# Mutating a helical minibinder against ComFB

The target was the competence protein ComFB from Eubacteriales, or possibly one domain of it. Its binding site was mostly helical, with aromatic and aliphatic side chains interspersed among charged ones.

Target sequence: MVVNCTEIAVRELFPEALKSYQQRVNNICTCQRCLDDIVALALNYLPPHYVGSERGSIITSVDYQRLGGRTEVFARICQAIKVVYENPRHHIE

Starting 80-residue minibinder: DDEIAAIVFEQFLKEARELLKKAKDKKEKKAVARQAIRIAKKLFELIETLDLSDEFREELKKKLREFIDGWEKLLRELES

All target–binder structures here were modeled, and every binding outcome is a prediction drawn from them rather than a measurement.

Two stretches of ComFB, roughly L13 to V25 and Q65 to K82, formed the site. The binder's first helix lay across both, while its second approached target R66, L67 and G68.

## 1. E3P, I4E, E10D

These first-helix mutations came out behind the starting design in the prediction. Binder I4 had rested against target C78, Q79 and K82, E10 had formed a salt bridge with target R24, and E3 had grazed target R24 and V25. The variant could not be placed reliably. Proline may have disturbed the helix, or glutamate may have suited the isoleucine's niche poorly, but the effects were inseparable.

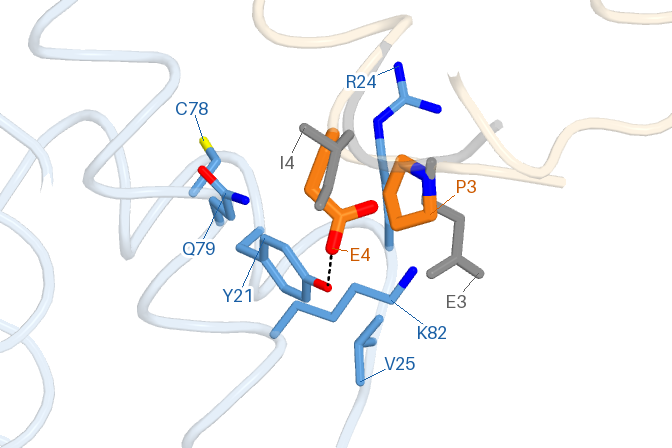
I4E and E3P near target Y21, R24, V25, C78, Q79 and K82, with old side chains gray, new ones orange and target residues blue. These views use one predicted model apiece and draw its polar contacts as dashes; the text counts only contacts that most of the models share.

## 2. A6T

A6T made no appreciable difference in silico and was not kept. At this first-helix position, both alanine and threonine only brushed target R24, so the added hydroxyl and methyl apparently found little to do.

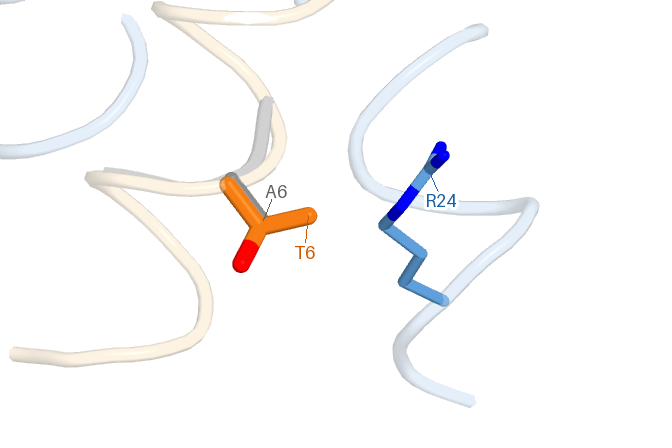
A6T beside target R24.

## 3. E3W, Q11S, K14N

The model rated this variant less likely to bind than the start. In the first helix, Q11 had hydrogen-bonded to target E16 and leaned on target F74, K14 had paired with the same glutamate, and E3 had been peripheral. No dependable complex emerged. Shortening both partners of target E16 plausibly hurt, although the bulky tryptophan could also have contributed.

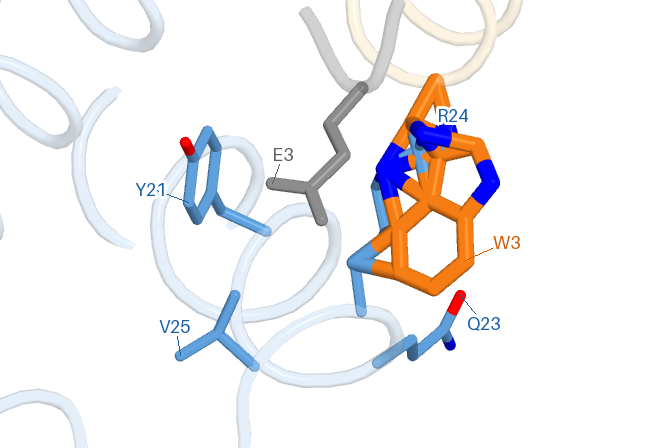
E3W with target Y21, Q23, R24 and V25.

## 4. I7V, Q35E, I39V

Together these mutations outperformed the start in silico and became the running best. In the first helix, V7 retained the isoleucine's contacts with target S20, Y21, R24 and F74. In the second, E35 settled against target L67, which glutamine had only skimmed, while V39 kept target G68 but let go of L67. The smaller branched side chains may have let the helices seat better, though no single mutation could be credited.

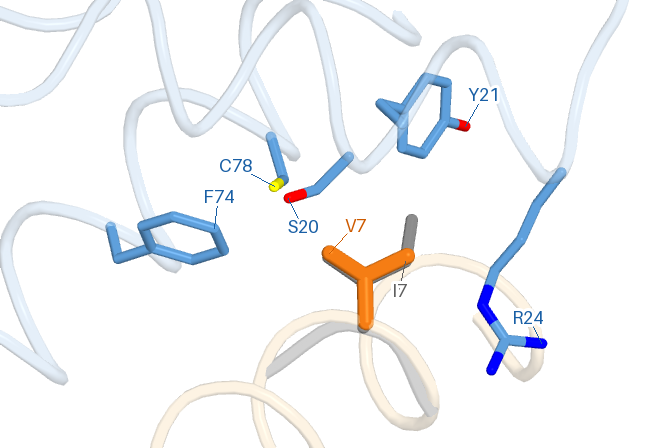
I7V among target S20, Y21, R24, F74 and C78.

## 5. L19I, L43A

This pair was predicted to bind more weakly than the running best. Binder L19, in the first helix, had touched target L67, and L43, in the second, had just reached target T71. With no trustworthy new arrangement, the cause stayed uncertain. Isoleucine favors helices less than leucine, and alanine might have loosened the binder's own packing.

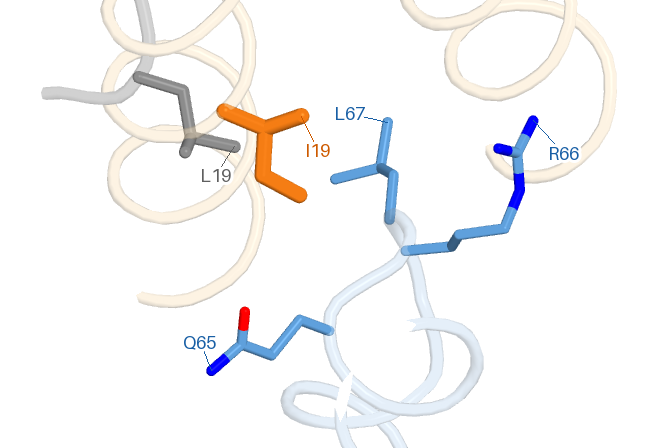
L19I near target Q65, R66 and L67.

## 6. D1S

D1S came out ahead in the prediction and was carried forward. The binder's N-terminal aspartate had packed against target K82 and formed a salt bridge with it, whereas serine made only glancing contact. Meanwhile binder A6 gained packing against target R24, and V7 against target C78. Releasing the terminal ion pair perhaps allowed the first helix to settle more closely.

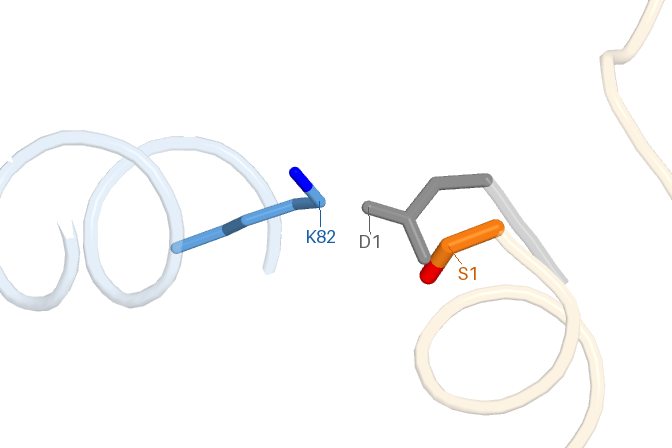
D1S beside target K82.

## 7. A6G, E10R

This variant fell far behind the running best in the prediction. Both first-helix residues had engaged target R24, A6 through packing and E10 through a salt bridge, and the model now found no convincing placement. Arginine presumably turned attraction into repulsion, while glycine removed a contacting methyl and may have destabilized the helix.

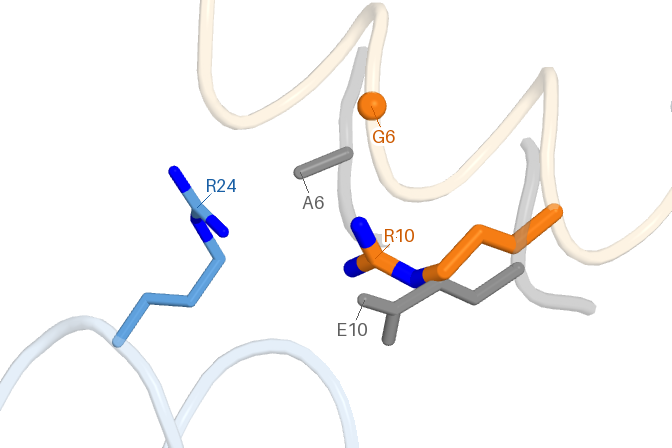
E10R and A6G around target R24.

## 8. V8A

V8A alone was predicted to bind much more weakly. The first-helix valine had sat against target A75, and its replacement left no well-defined complex. Because the target offered only a small side chain there, the binder probably needed valine's bulk to close the gap.

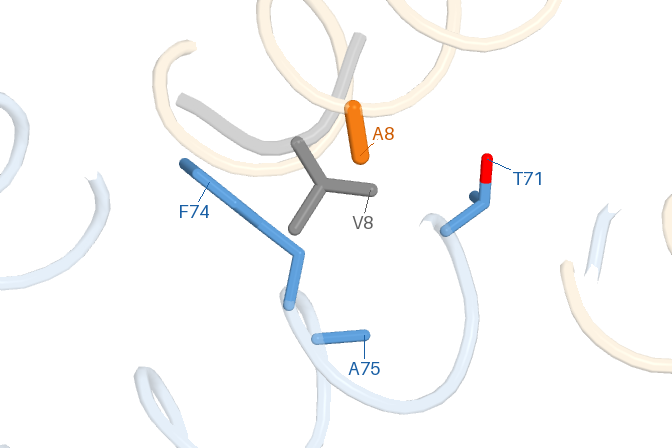
V8A facing target T71, F74 and A75.

## 9. F12W

With F12W, the binder was far less likely to bind, by the model. Phenylalanine in the first helix had lain against target L67; the tryptophan variant could not be positioned with confidence. Since both residues are aromatic, the larger ring's size or shape was the likelier problem.

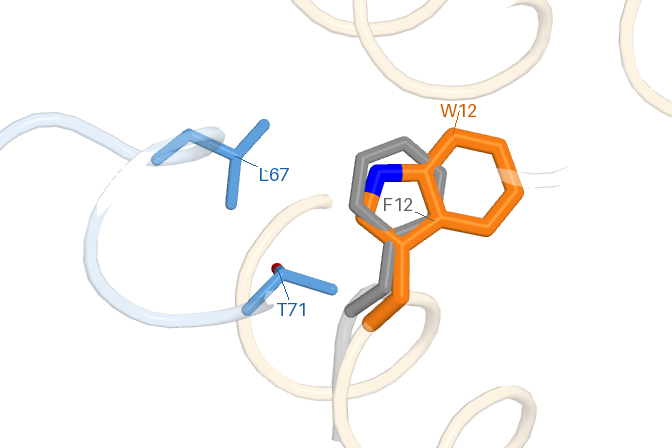
F12W near target L67 and T71.

## 10. V7W, Q11R, L19Y

These first-helix enlargements underperformed badly in silico. Binder V7 had nestled among target S20, Y21, R24, F74 and C78, Q11 had met target E16 and F74, and L19 had touched target L67. No reliable interface remained to inspect. Crowding by tryptophan in the valine's niche seemed plausible, but the other mutations could not be cleared.

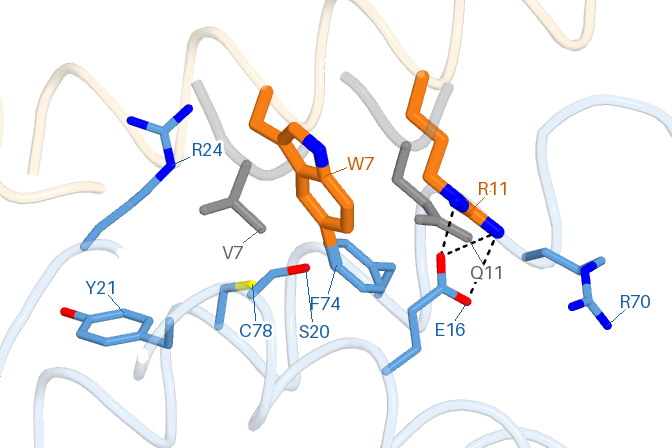
V7W and Q11R with target E16, S20, Y21, R24, R70, F74 and C78.

## 11. Q11F

Q11F was predicted to bind more tightly and became the running best. It surrendered the hydrogen bond to target E16, but the ring kept contact with target E16 and F74 and reached L13, R70 and T71 as well. Nearby, binder V8 gained target F74, while V7 lost target C78. Covering this broader patch, including the nonpolar parts of charged side chains, apparently outweighed the lost bond.

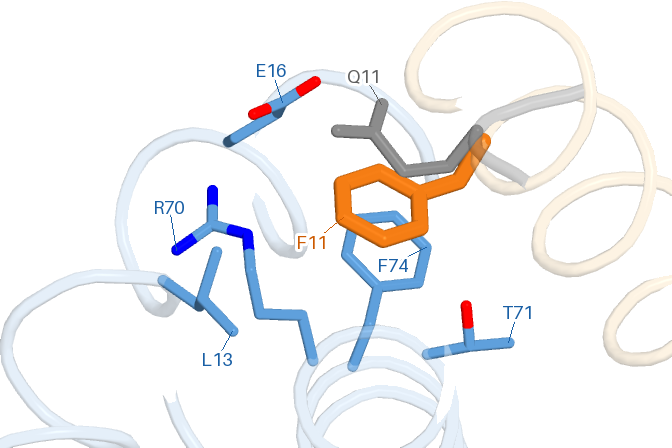
Q11F among target L13, E16, R70, T71 and F74.

## 12. F11K

Lysine at the same position came out behind in the prediction, so F11 stayed. K11 formed a salt bridge with target E16 and still touched F74, but lost the packing against target L13, R70 and T71 and brought its positive charge near R70. Binder V8 also lost target F74. As with glutamine, a polar interaction seemed worth less here than the ring's coverage.

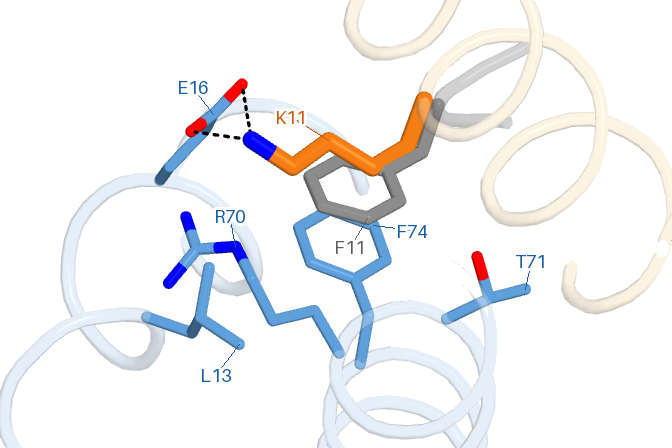
F11K with target L13, E16, R70, T71 and F74.

## 13. R38D

This second-helix charge reversal finished about level with the running best in silico and was not adopted. Binder R38 had been close to the like charge of target R66; aspartate removed that encounter but made no persistent target contact. Binder E35 gained packing and a backbone hydrogen bond with target L67. These seemingly favorable changes did not explain the flat result.

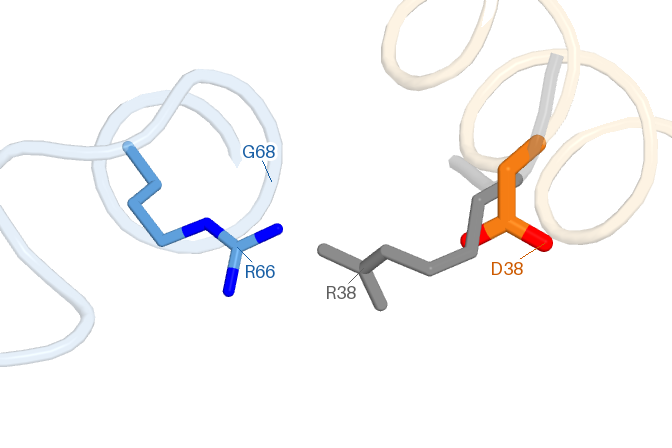
R38D near target R66 and G68.

## 14. F12R, K14E, E35D

The model judged this combination far less likely to bind. In the running best, binder F12 touched target L67, K14 paired with target E16, and E35 now bridged to target R66 and hydrogen-bonded to the G68 backbone. The variant had no credible docked arrangement. Charge at a hydrophobic contact, repulsion from target E16 and a shorter reach to the target's R66 could each have contributed.

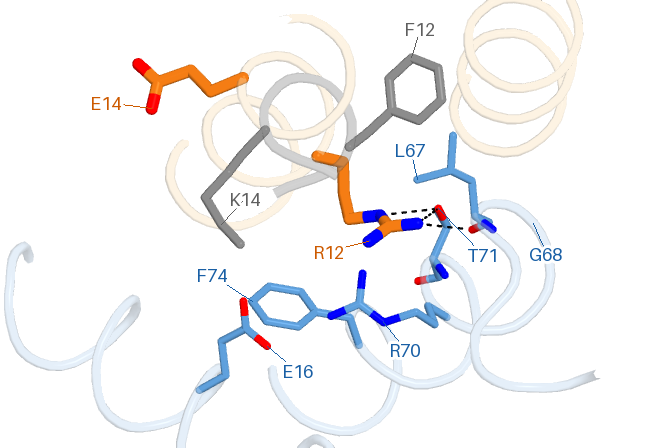
F12R and K14E with target E16, L67, G68, R70, T71 and F74.

## 15. I4E, E10D, D25T

This variant underperformed the running best in silico. Binder E4 kept the isoleucine's contacts with target Y21 and C78 but lost Q79 and K82. D10 preserved the salt bridge to target R24, and binder loop position 25 had no lasting target contact either way. Elsewhere, binder E3 gained target V25, V7 and V8 gained target C78, and V8 lost target F74. Poorer packing at position 4 was a reasonable suspect, though I4E was never tested without E10D.

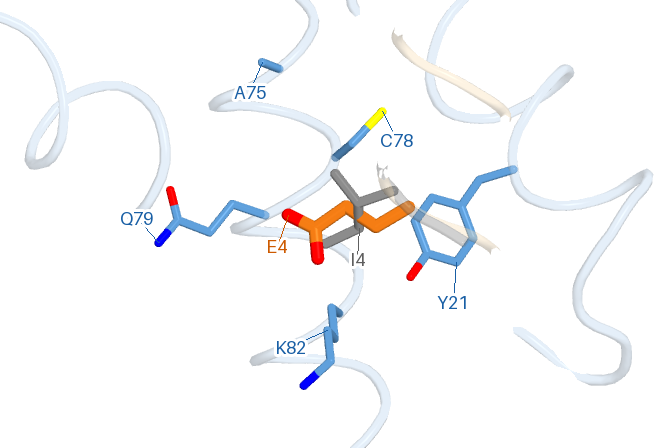
I4E among target Y21, A75, C78, Q79 and K82.

## 16. L19H, V32E

The prediction put this pair ahead, and both mutations were kept. Binder L19 had touched target L67, whereas histidine lay against the neighboring loop residue, R66. Position 32, in the second helix, made no sustained target contact before or after. Histidine may have suited this polar edge, or glutamate may have helped indirectly through the binder's surface charge.

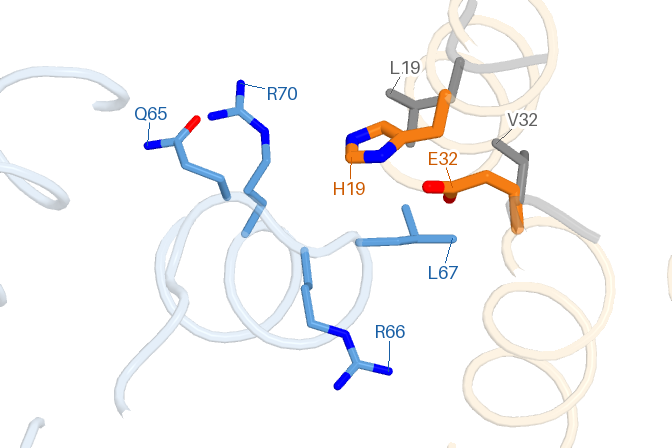
L19H and V32E with target Q65, R66, L67 and R70.

## 17. S1D, I4L, E15D

Weaker binding was predicted for this variant, leaving the running best unchanged. Binder D1 restored the salt bridge to target K82, while L4 kept target C78, Q79 and K82 but lost Y21. D15 retained the bridge to target R70, packed against it and L67, and avoided target E16's like charge. Binder E3 also paired with target R24, A16 met target L67, and H19 exchanged packing on target R66 for a hydrogen bond to the Q65 backbone. These additions did not translate into a better prediction, perhaps because the variant undid D1S or because leucine fitted less well than isoleucine.

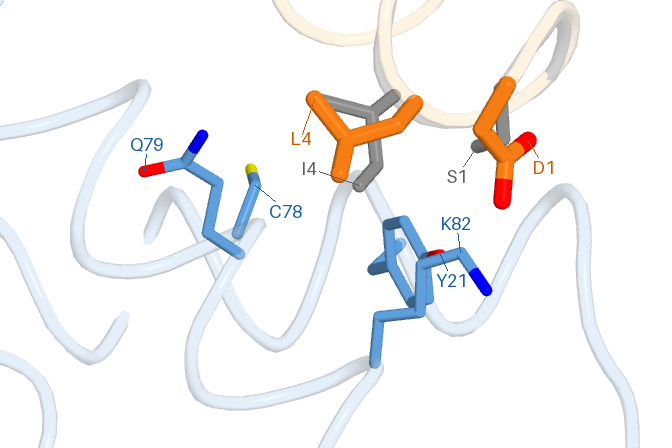
I4L and S1D near target Y21, C78, Q79 and K82.

## What the predictions favor against ComFB

The best design overall was variant 16, carrying D1S, I7V, Q11F, L19H, V32E, Q35E and I39V. It came out far ahead of the start in the prediction, with a confidently modeled interface.

Final sequence: SDEIAAVVFEFFLKEAREHLKKAKDKKEKKAEAREAIRVAKKLFELIETLDLSDEFREELKKKLREFIDGWEKLLRELES

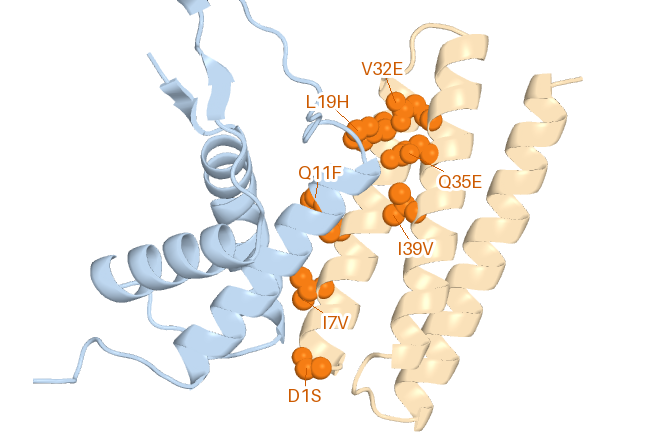
The whole final complex, with the target pale blue, the binder pale orange and side chains that differ from the start as orange spheres.

The predictions favor a closely fitted hydrophobic face on the binder's first helix: isoleucine at position 4 against target Y21 and C78, valines at 7 and 8 around target F74, and phenylalanines at 11 and 12 against target L13 and L67, respectively. Single mutations give the firmest guidance, favoring phenylalanine over glutamine or lysine at 11 and arguing against alanine at 8 or tryptophan at 12.

Around that face, the favored design matches charges: binder E10 with target R24, K14 with target E16, E15 with target R70, and E35 with target R66, which binder H19 also touches. These positions were only mutated in combinations, so their individual value is less certain. An extra salt bridge is no guarantee, since serine was preferred to aspartate at position 1. Overall, the predictions favor preserving the hydrophobic fit, keeping charge and excess bulk out of it, and avoiding charge reversals opposite target R24 and E16.